The target is a transcriptional repressor.

Target sequence: MSTTTTGEEPMAQAAARLRTSGMRVTAQRMAMLMAISESAGHLDADALRERAQRVTGSLSLQAAYNVLRALTDAGLVRCTQIPGHPARYETDHHDNHHHFVCRRCGAIRDVECTVGAAPCLEAHLPAEYDIQEAAVTFWGLCPDCRAATPAS

Starting binder: GPYEFPTDLEQDDDVRITIRIADGVAELDVEGDSPAAISFKRLSAYYVLRRARRDRVERVILRFRRRGRTTTQELPRGEIDAELARLLSQ

Predicted starting complex, target first:
Amino acid sequence: MSTTTTGEEPMAQAAARLRTSGMRVTAQRMAMLMAISESAGHLDADALRERAQRVTGSLSLQAAYNVLRALTDAGLVRCTQIPGHPARYETDHHDNHHHFVCRRCGAIRDVECTVGAAPCLEAHLPAEYDIQEAAVTFWGLCPDCRAATPAS
Amino acid sequence: GPYEFPTDLEQDDDVRITIRIADGVAELDVEGDSPAAISFKRLSAYYVLRRARRDRVERVILRFRRRGRTTTQELPRGEIDAELARLLSQ
């Protein structure tokens, strides 16, 4: 009998990410990482809690925030603050991507950095500052909110 | 070969999770004496059942070993969806 699993064992990947970051592996941290990695979008803490608690049996909102804070501090999760809306969470791939945020509804969408350089991009800082990344947020109206504009 | 997936817990309790998927059978073994083993049982069963459904395995075997007791549940393919629904209704 041989294993037929190729590459991506989601539980093994989540556990390895926790261990590599020096974090202890717990079911709550595993469930949260897996919920984030399975989402197609940027979910807020309550949506993530709802997904994770289905497999852990229970998860208070405070426990969810504590887990998300620990994962964010460890660099496994990125938290995007959106004024007027709940913060959003995604897997931190350490790539140089940016966000579009709708001012009206808070919808968020990834914007790929196809040029490979930070936009807008001669930062005037003293040489002793070590600039390692730039993150850009584009603000506007999403198609749905734009279409809702009154004709008059 | 099988995945072995031990979990370090700060309270000196280990939970060992073994997942084997081959030859139309998905097997899960969860072993551990601490309360953490119960949480890992739910998490790992959810994952294995979803994987078994995706891979259309013929049989799923779920073993839970805790405090000297072993519980074994065997599910044919036709029962995988019902068991996933039962797990998620909690």

All structures and binding effects described here, however plausible, are computed rather than measured.

The first variant changes the binder's arginine 42 to leucine and glutamine 90 to tyrosine. Arg42, in the first helix, hydrogen-bonds to the backbone of target Arg54 and Val55 and lies against Gly57, which the binder's terminal Gln90 only grazes. Should the binder carry these mutations, its predicted affinity will fall sharply. No reliable pose emerges, and the starting design remains the incumbent, the best so far. Leucine's side chain cannot hydrogen-bond, a plausible cause, though Tyr90 may contribute.

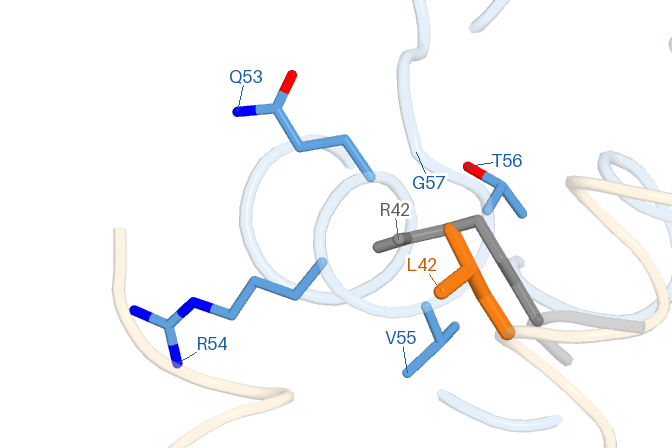
Arginine 42 to leucine near target Arg54, Val55 and Gly57, with the old side chain gray, the new one orange and target residues blue. Throughout, dashed lines are the polar contacts of just the one model drawn; some don't hold up in repeat predictions, and the text doesn't count them.

Next come phenylalanine 5 to tyrosine and valine 57 to alanine. Phe5, on the first strand, touches target Met11, Ala12, Ala15 and Met30, while loop residue Val57 has no lasting contact. This variant is modelled as roughly equivalent to the incumbent, which stays. The pose shifts, Tyr5 disengages, and binder Pro6 loses its backbone hydrogen bond to target Arg19. The hydroxyl may suit that nonpolar patch poorly, yet these contacts appear dispensable.

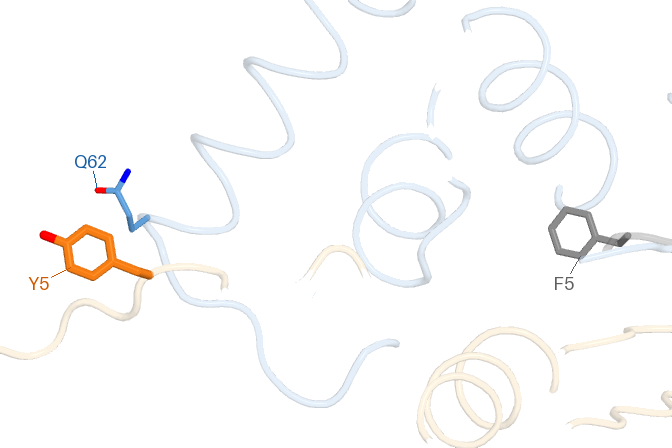
Phenylalanine 5 to tyrosine, with target Gln62 and the old binder overlaid on the new pose.

Threonine 7 to phenylalanine alters a strand residue resting on target Val25, and arginine 42 to tyrosine replaces the hydrogen-bond donor to the target backbone. Predicted affinity after these mutations: reduced, so neither is kept. In a shifted pose, Phe7 reaches target Met11, Val25 and Met30, and binder Leu43 gains a backbone hydrogen bond with target Val55. Tyr42 touches target Val55 and Gly57 without arginine's hydrogen bonds, a loss that may outweigh the gains.

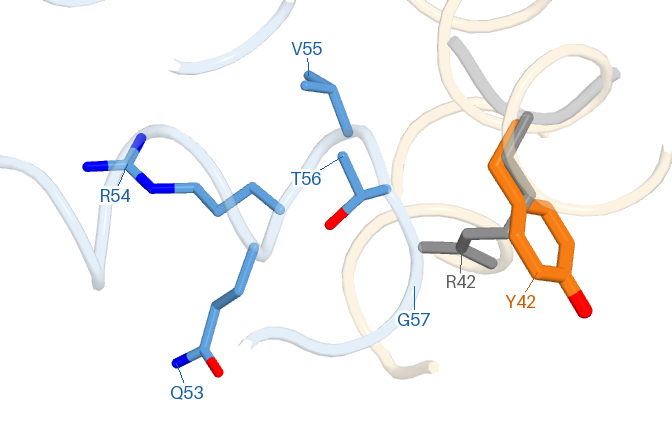
Arginine 42 to tyrosine, with target Arg54, Val55 and Gly57.

Phenylalanine 40 to leucine is paired with leucine 88 to tyrosine. Phe40, in the first helix, covers target Val25, Thr26 and Ala27, and Leu88, in the second, leans on target Arg54. With both mutations, computed affinity falls steeply and the incumbent stands. No dependable pose is found. Leucine may be too small to replace the aromatic ring, but its effect cannot be separated from that of Tyr88.

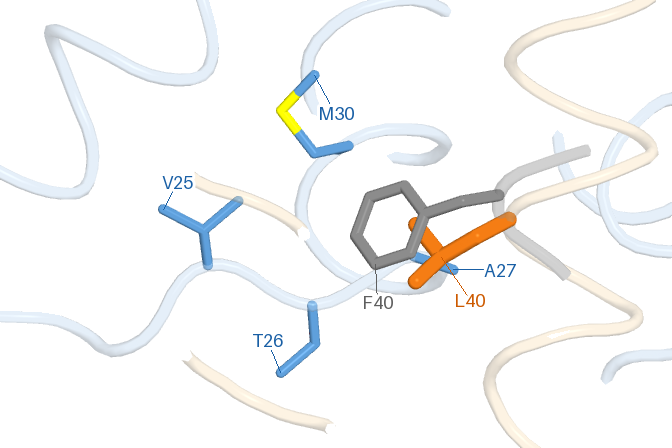
Phenylalanine 40 to leucine, with target Val25, Thr26, Ala27 and Met30.

Another variant combines alanine 22 to asparagine with leucine 43 to serine. Ala22, on the second strand, has no stable target contact, whereas Leu43, in the first helix, sits among target Met11, Met30, Ala31 and Val55. The variant is predicted to be a badly compromised binder and is dropped. Its placement is uncertain, probably because small, polar serine cannot fill that hydrophobic site, although Asn22 is not tested alone.

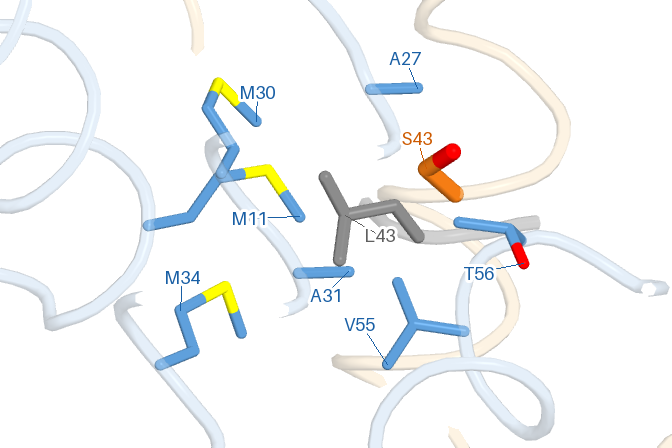
Leucine 43 to serine, with target Met11, Met30, Ala31 and Val55.

Threonine 7 to valine comes with glutamate 10 to lysine. Thr7 rests on target Val25, and loop residue Glu10 brushes target Arg24. Expected affinity: essentially unchanged, leaving the incumbent in place. Val7 keeps the same contact, and Lys10 settles against target Arg24. Valine resembles threonine in shape, suggesting that the hydroxyl matters little here.

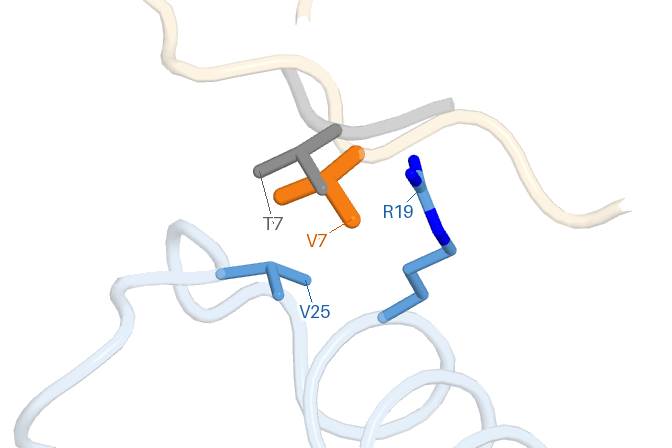
Threonine 7 to valine, with target Arg19 and Val25.

Phenylalanine 40 to valine and leucine 88 to valine replace the ring over target Val25, Thr26 and Ala27 and the side chain against target Arg54. Should the binder carry both, its modelled affinity will drop far below the incumbent's. The variant has no trustworthy pose and is discarded. Position 40 again seems to need bulk, though position 88 has again changed alongside it.

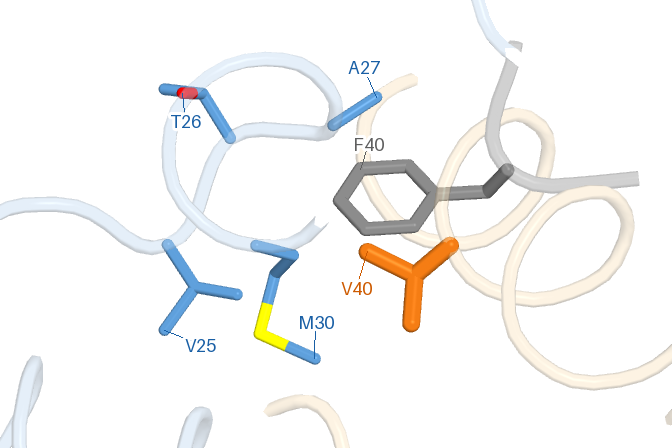
Phenylalanine 40 to valine, with target Val25, Thr26, Ala27 and Met30.

Serine 39 to threonine and arginine 51 to glycine both lie in the first helix. Ser39 skims target Ala27, Val55 and Thr56, while Arg51 forms a salt bridge with target Glu9. This variant is predicted to be an improved binder and becomes the incumbent. The pose shifts, Thr39 packs against target Ala27 and Thr56, and the salt bridge disappears as binder Ile19 meets target Glu9 and Met11. Threonine's extra methyl may tighten the fit, or removing arginine may let the binder settle differently.

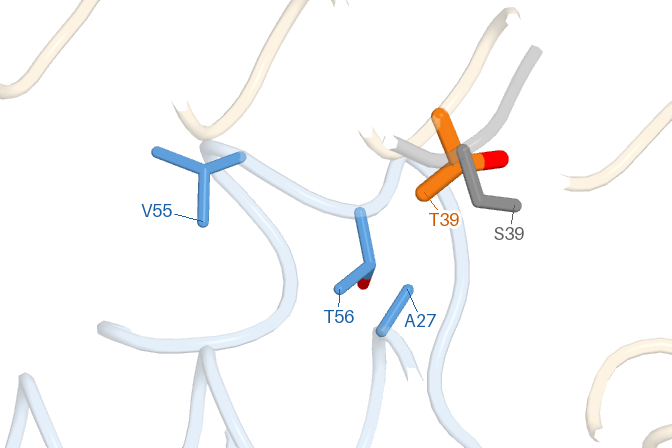
Serine 39 to threonine, with target Ala27, Val55 and Thr56.

Glutamate 4 to histidine, in a loop, and threonine 18 to phenylalanine, on the second strand, replace residues with no persistent target contact. Computed affinity after these mutations: reduced, and the incumbent stays. The pose moves, but neither new residue engages the target, so the contacts do not explain the loss.

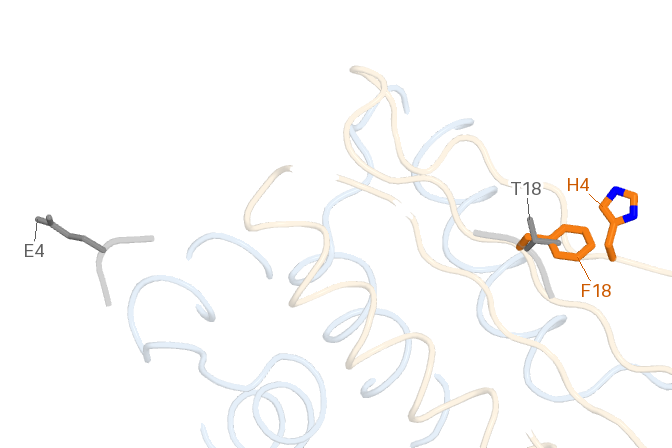
Glutamate 4 to histidine and threonine 18 to phenylalanine, with the old binder overlaid on the new pose and no target residue close enough to draw.

Proline 6 to glutamate, on the first strand, accompanies leucine 87 to isoleucine, in the second helix. Neither residue steadily touches the target in the incumbent. With these mutations, predicted affinity rises, and both are carried forward. The new side chains also make no lasting contact, while the pose shifts and binder Phe40 leaves target Val25. The contacts offer no clear reason for the gain.

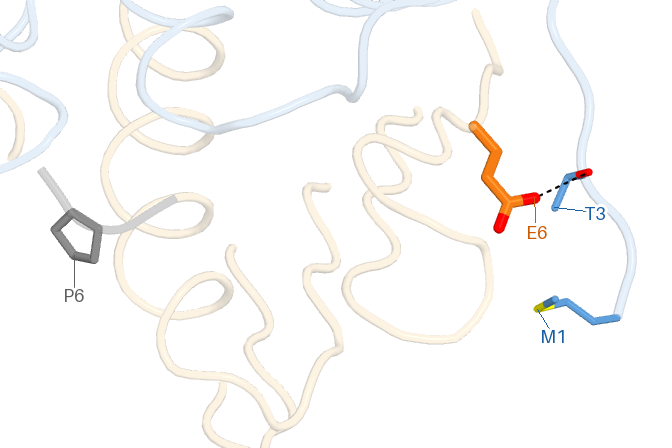
Proline 6 to glutamate, with target Met1 and Thr3 and the old binder overlaid on the new pose.

Arginine 50 to tyrosine is tried with leucine 88 to glutamine. Arg50, in the first helix, makes a salt bridge with target Glu38, and Leu88 still meets target Arg54. The variant is modelled as a severely compromised binder and is set aside. No convincing pose results. Tyrosine lacks the charge to pair with glutamate, and glutamine is more polar than leucine, so either could be responsible.

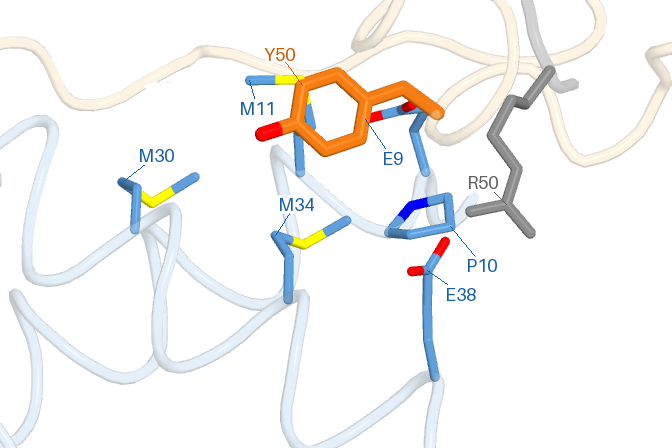
Arginine 50 to tyrosine, with target Met11, Met34 and Glu38 and the variant overlaid on the earlier pose.

Next are glutamine 11 to alanine and phenylalanine 40 to tryptophan. Loop residue Gln11 has no regular target partner, and Phe40 now covers target Thr26 and Ala27. Predicted affinity: improved, making this the incumbent. Trp40 spans target Val25, Thr26, Ala27 and Met30, while Ala11 merely grazes Val25. Binder Leu9 leaves target Ala15, and binder Arg42 loses its hydrogen bond to target Val55. Although not isolated, the larger ring is the likelier cause, consistent with the losses in variants bearing leucine or valine there.

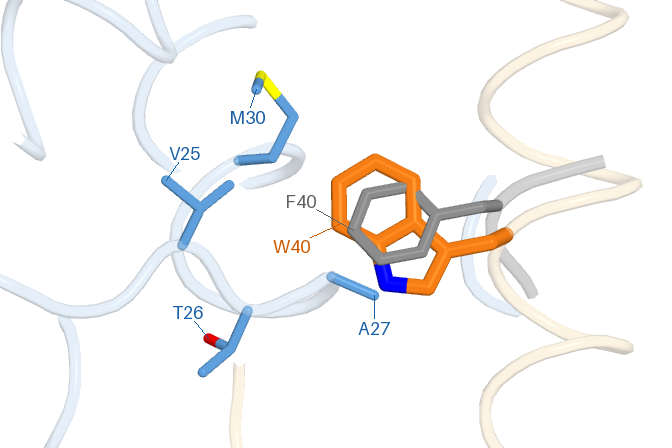
Phenylalanine 40 to tryptophan, with target Val25, Thr26, Ala27 and Met30.

Tyrosine 47 to arginine and arginine 54 to lysine both alter the binder's first helix. Tyr47 lies across target Met11, Met34 and Glu38, and the binder's Arg54 just reaches target Pro10. Should the binder carry this pair, its expected affinity will fall greatly, so the incumbent stays. Arg47 keeps tyrosine's partners and adds a salt bridge with target Glu38, but the pose shifts and binder Leu43 loses target Ala27. The methionines may favor an aromatic ring over a charge. A new salt bridge need not mean a better design.

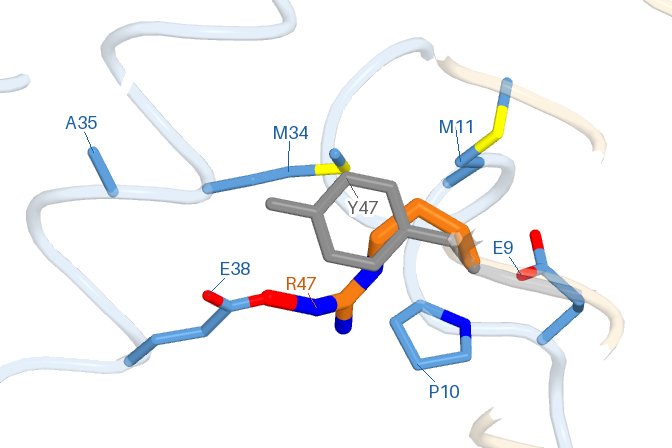
Tyrosine 47 to arginine, with target Met11, Met34 and Glu38.

Glycine 1 to glutamate and leucine 9 to phenylalanine are loop mutations. Gly1 has no stable contact, and Leu9 lightly touches target Ala15, Arg19 and Val25. The variant is predicted to bind about as well as the incumbent and is not adopted. Glu1 stays free, while Phe9 nestles against target Met11, Ala12, Ala15, Val25 and Met30. Extra packing here apparently brings little net benefit.

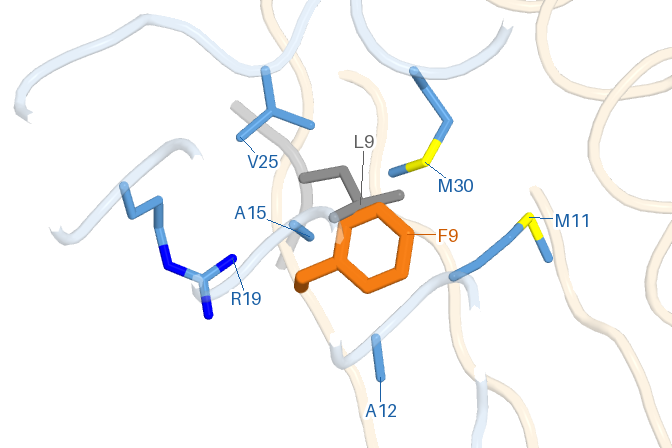
Leucine 9 to phenylalanine, with target Met11, Ala15, Val25 and Met30 and the old binder overlaid on the new pose.

Isoleucine 21 to phenylalanine joins leucine 88 to phenylalanine. Ile21, on the second strand, does not engage the target, and Leu88 rests on target Arg54. Modelled affinity: about the same, so the incumbent is retained. Phe21 remains unengaged, while in a shifted pose Phe88 meets target Met34 and Glu38. Binder Asp12 gains a salt bridge with target Arg19, but binder Tyr47 loses target Met34, so gains and losses may cancel. Position 88 evidently need not be leucine.

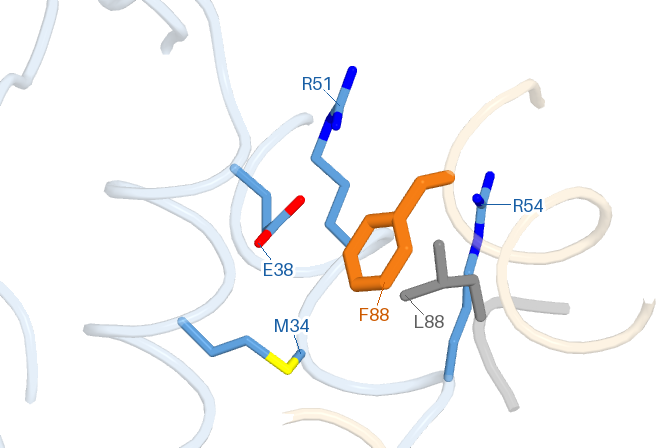
Leucine 88 to phenylalanine, with target Met34, Glu38 and Arg54 and the old binder overlaid on the new pose.

The best design overall is predicted to bind far better than the start. It carries proline 6 to glutamate, glutamine 11 to alanine, serine 39 to threonine, phenylalanine 40 to tryptophan, arginine 51 to glycine and leucine 87 to isoleucine.

Final binder: GPYEFETDLEADDDVRITIRIADGVAELDVEGDSPAAITWKRLSAYYVLRGARRDRVERVILRFRRRGRTTTQELPRGEIDAELARILSQ

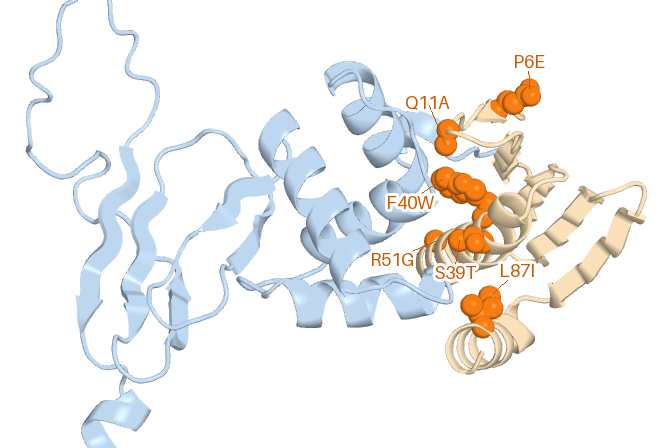
The final complex, with the target pale blue, the binder pale orange and side chains that differ from the start as orange spheres.

The predictions favor a binder whose first helix presents a hydrophobic center flanked by arginines. That means a large aromatic at 40, preferably tryptophan, over target Val25, Thr26, Ala27 and Met30, with threonine beside it at 39. It also means leucine at 43 among target Met11, Met30 and Val55, and tyrosine at 47 against target Met11 and Met34. Arginine suits position 42, for hydrogen bonding to the backbone of target Arg54, and position 50, for pairing with target Glu38. Binder Tyr3, Phe5, Ile19, Ser44, Tyr46 and Leu88 complete the interface.

The predictions disfavor shrinking position 40, making 43 polar, putting a charge at 47 or replacing either arginine. Position 88 tolerates phenylalanine, whereas tyrosine, valine and glutamine appear there only in much poorer variants. Because the mutations always come in pairs, each of these preferences remains an inference.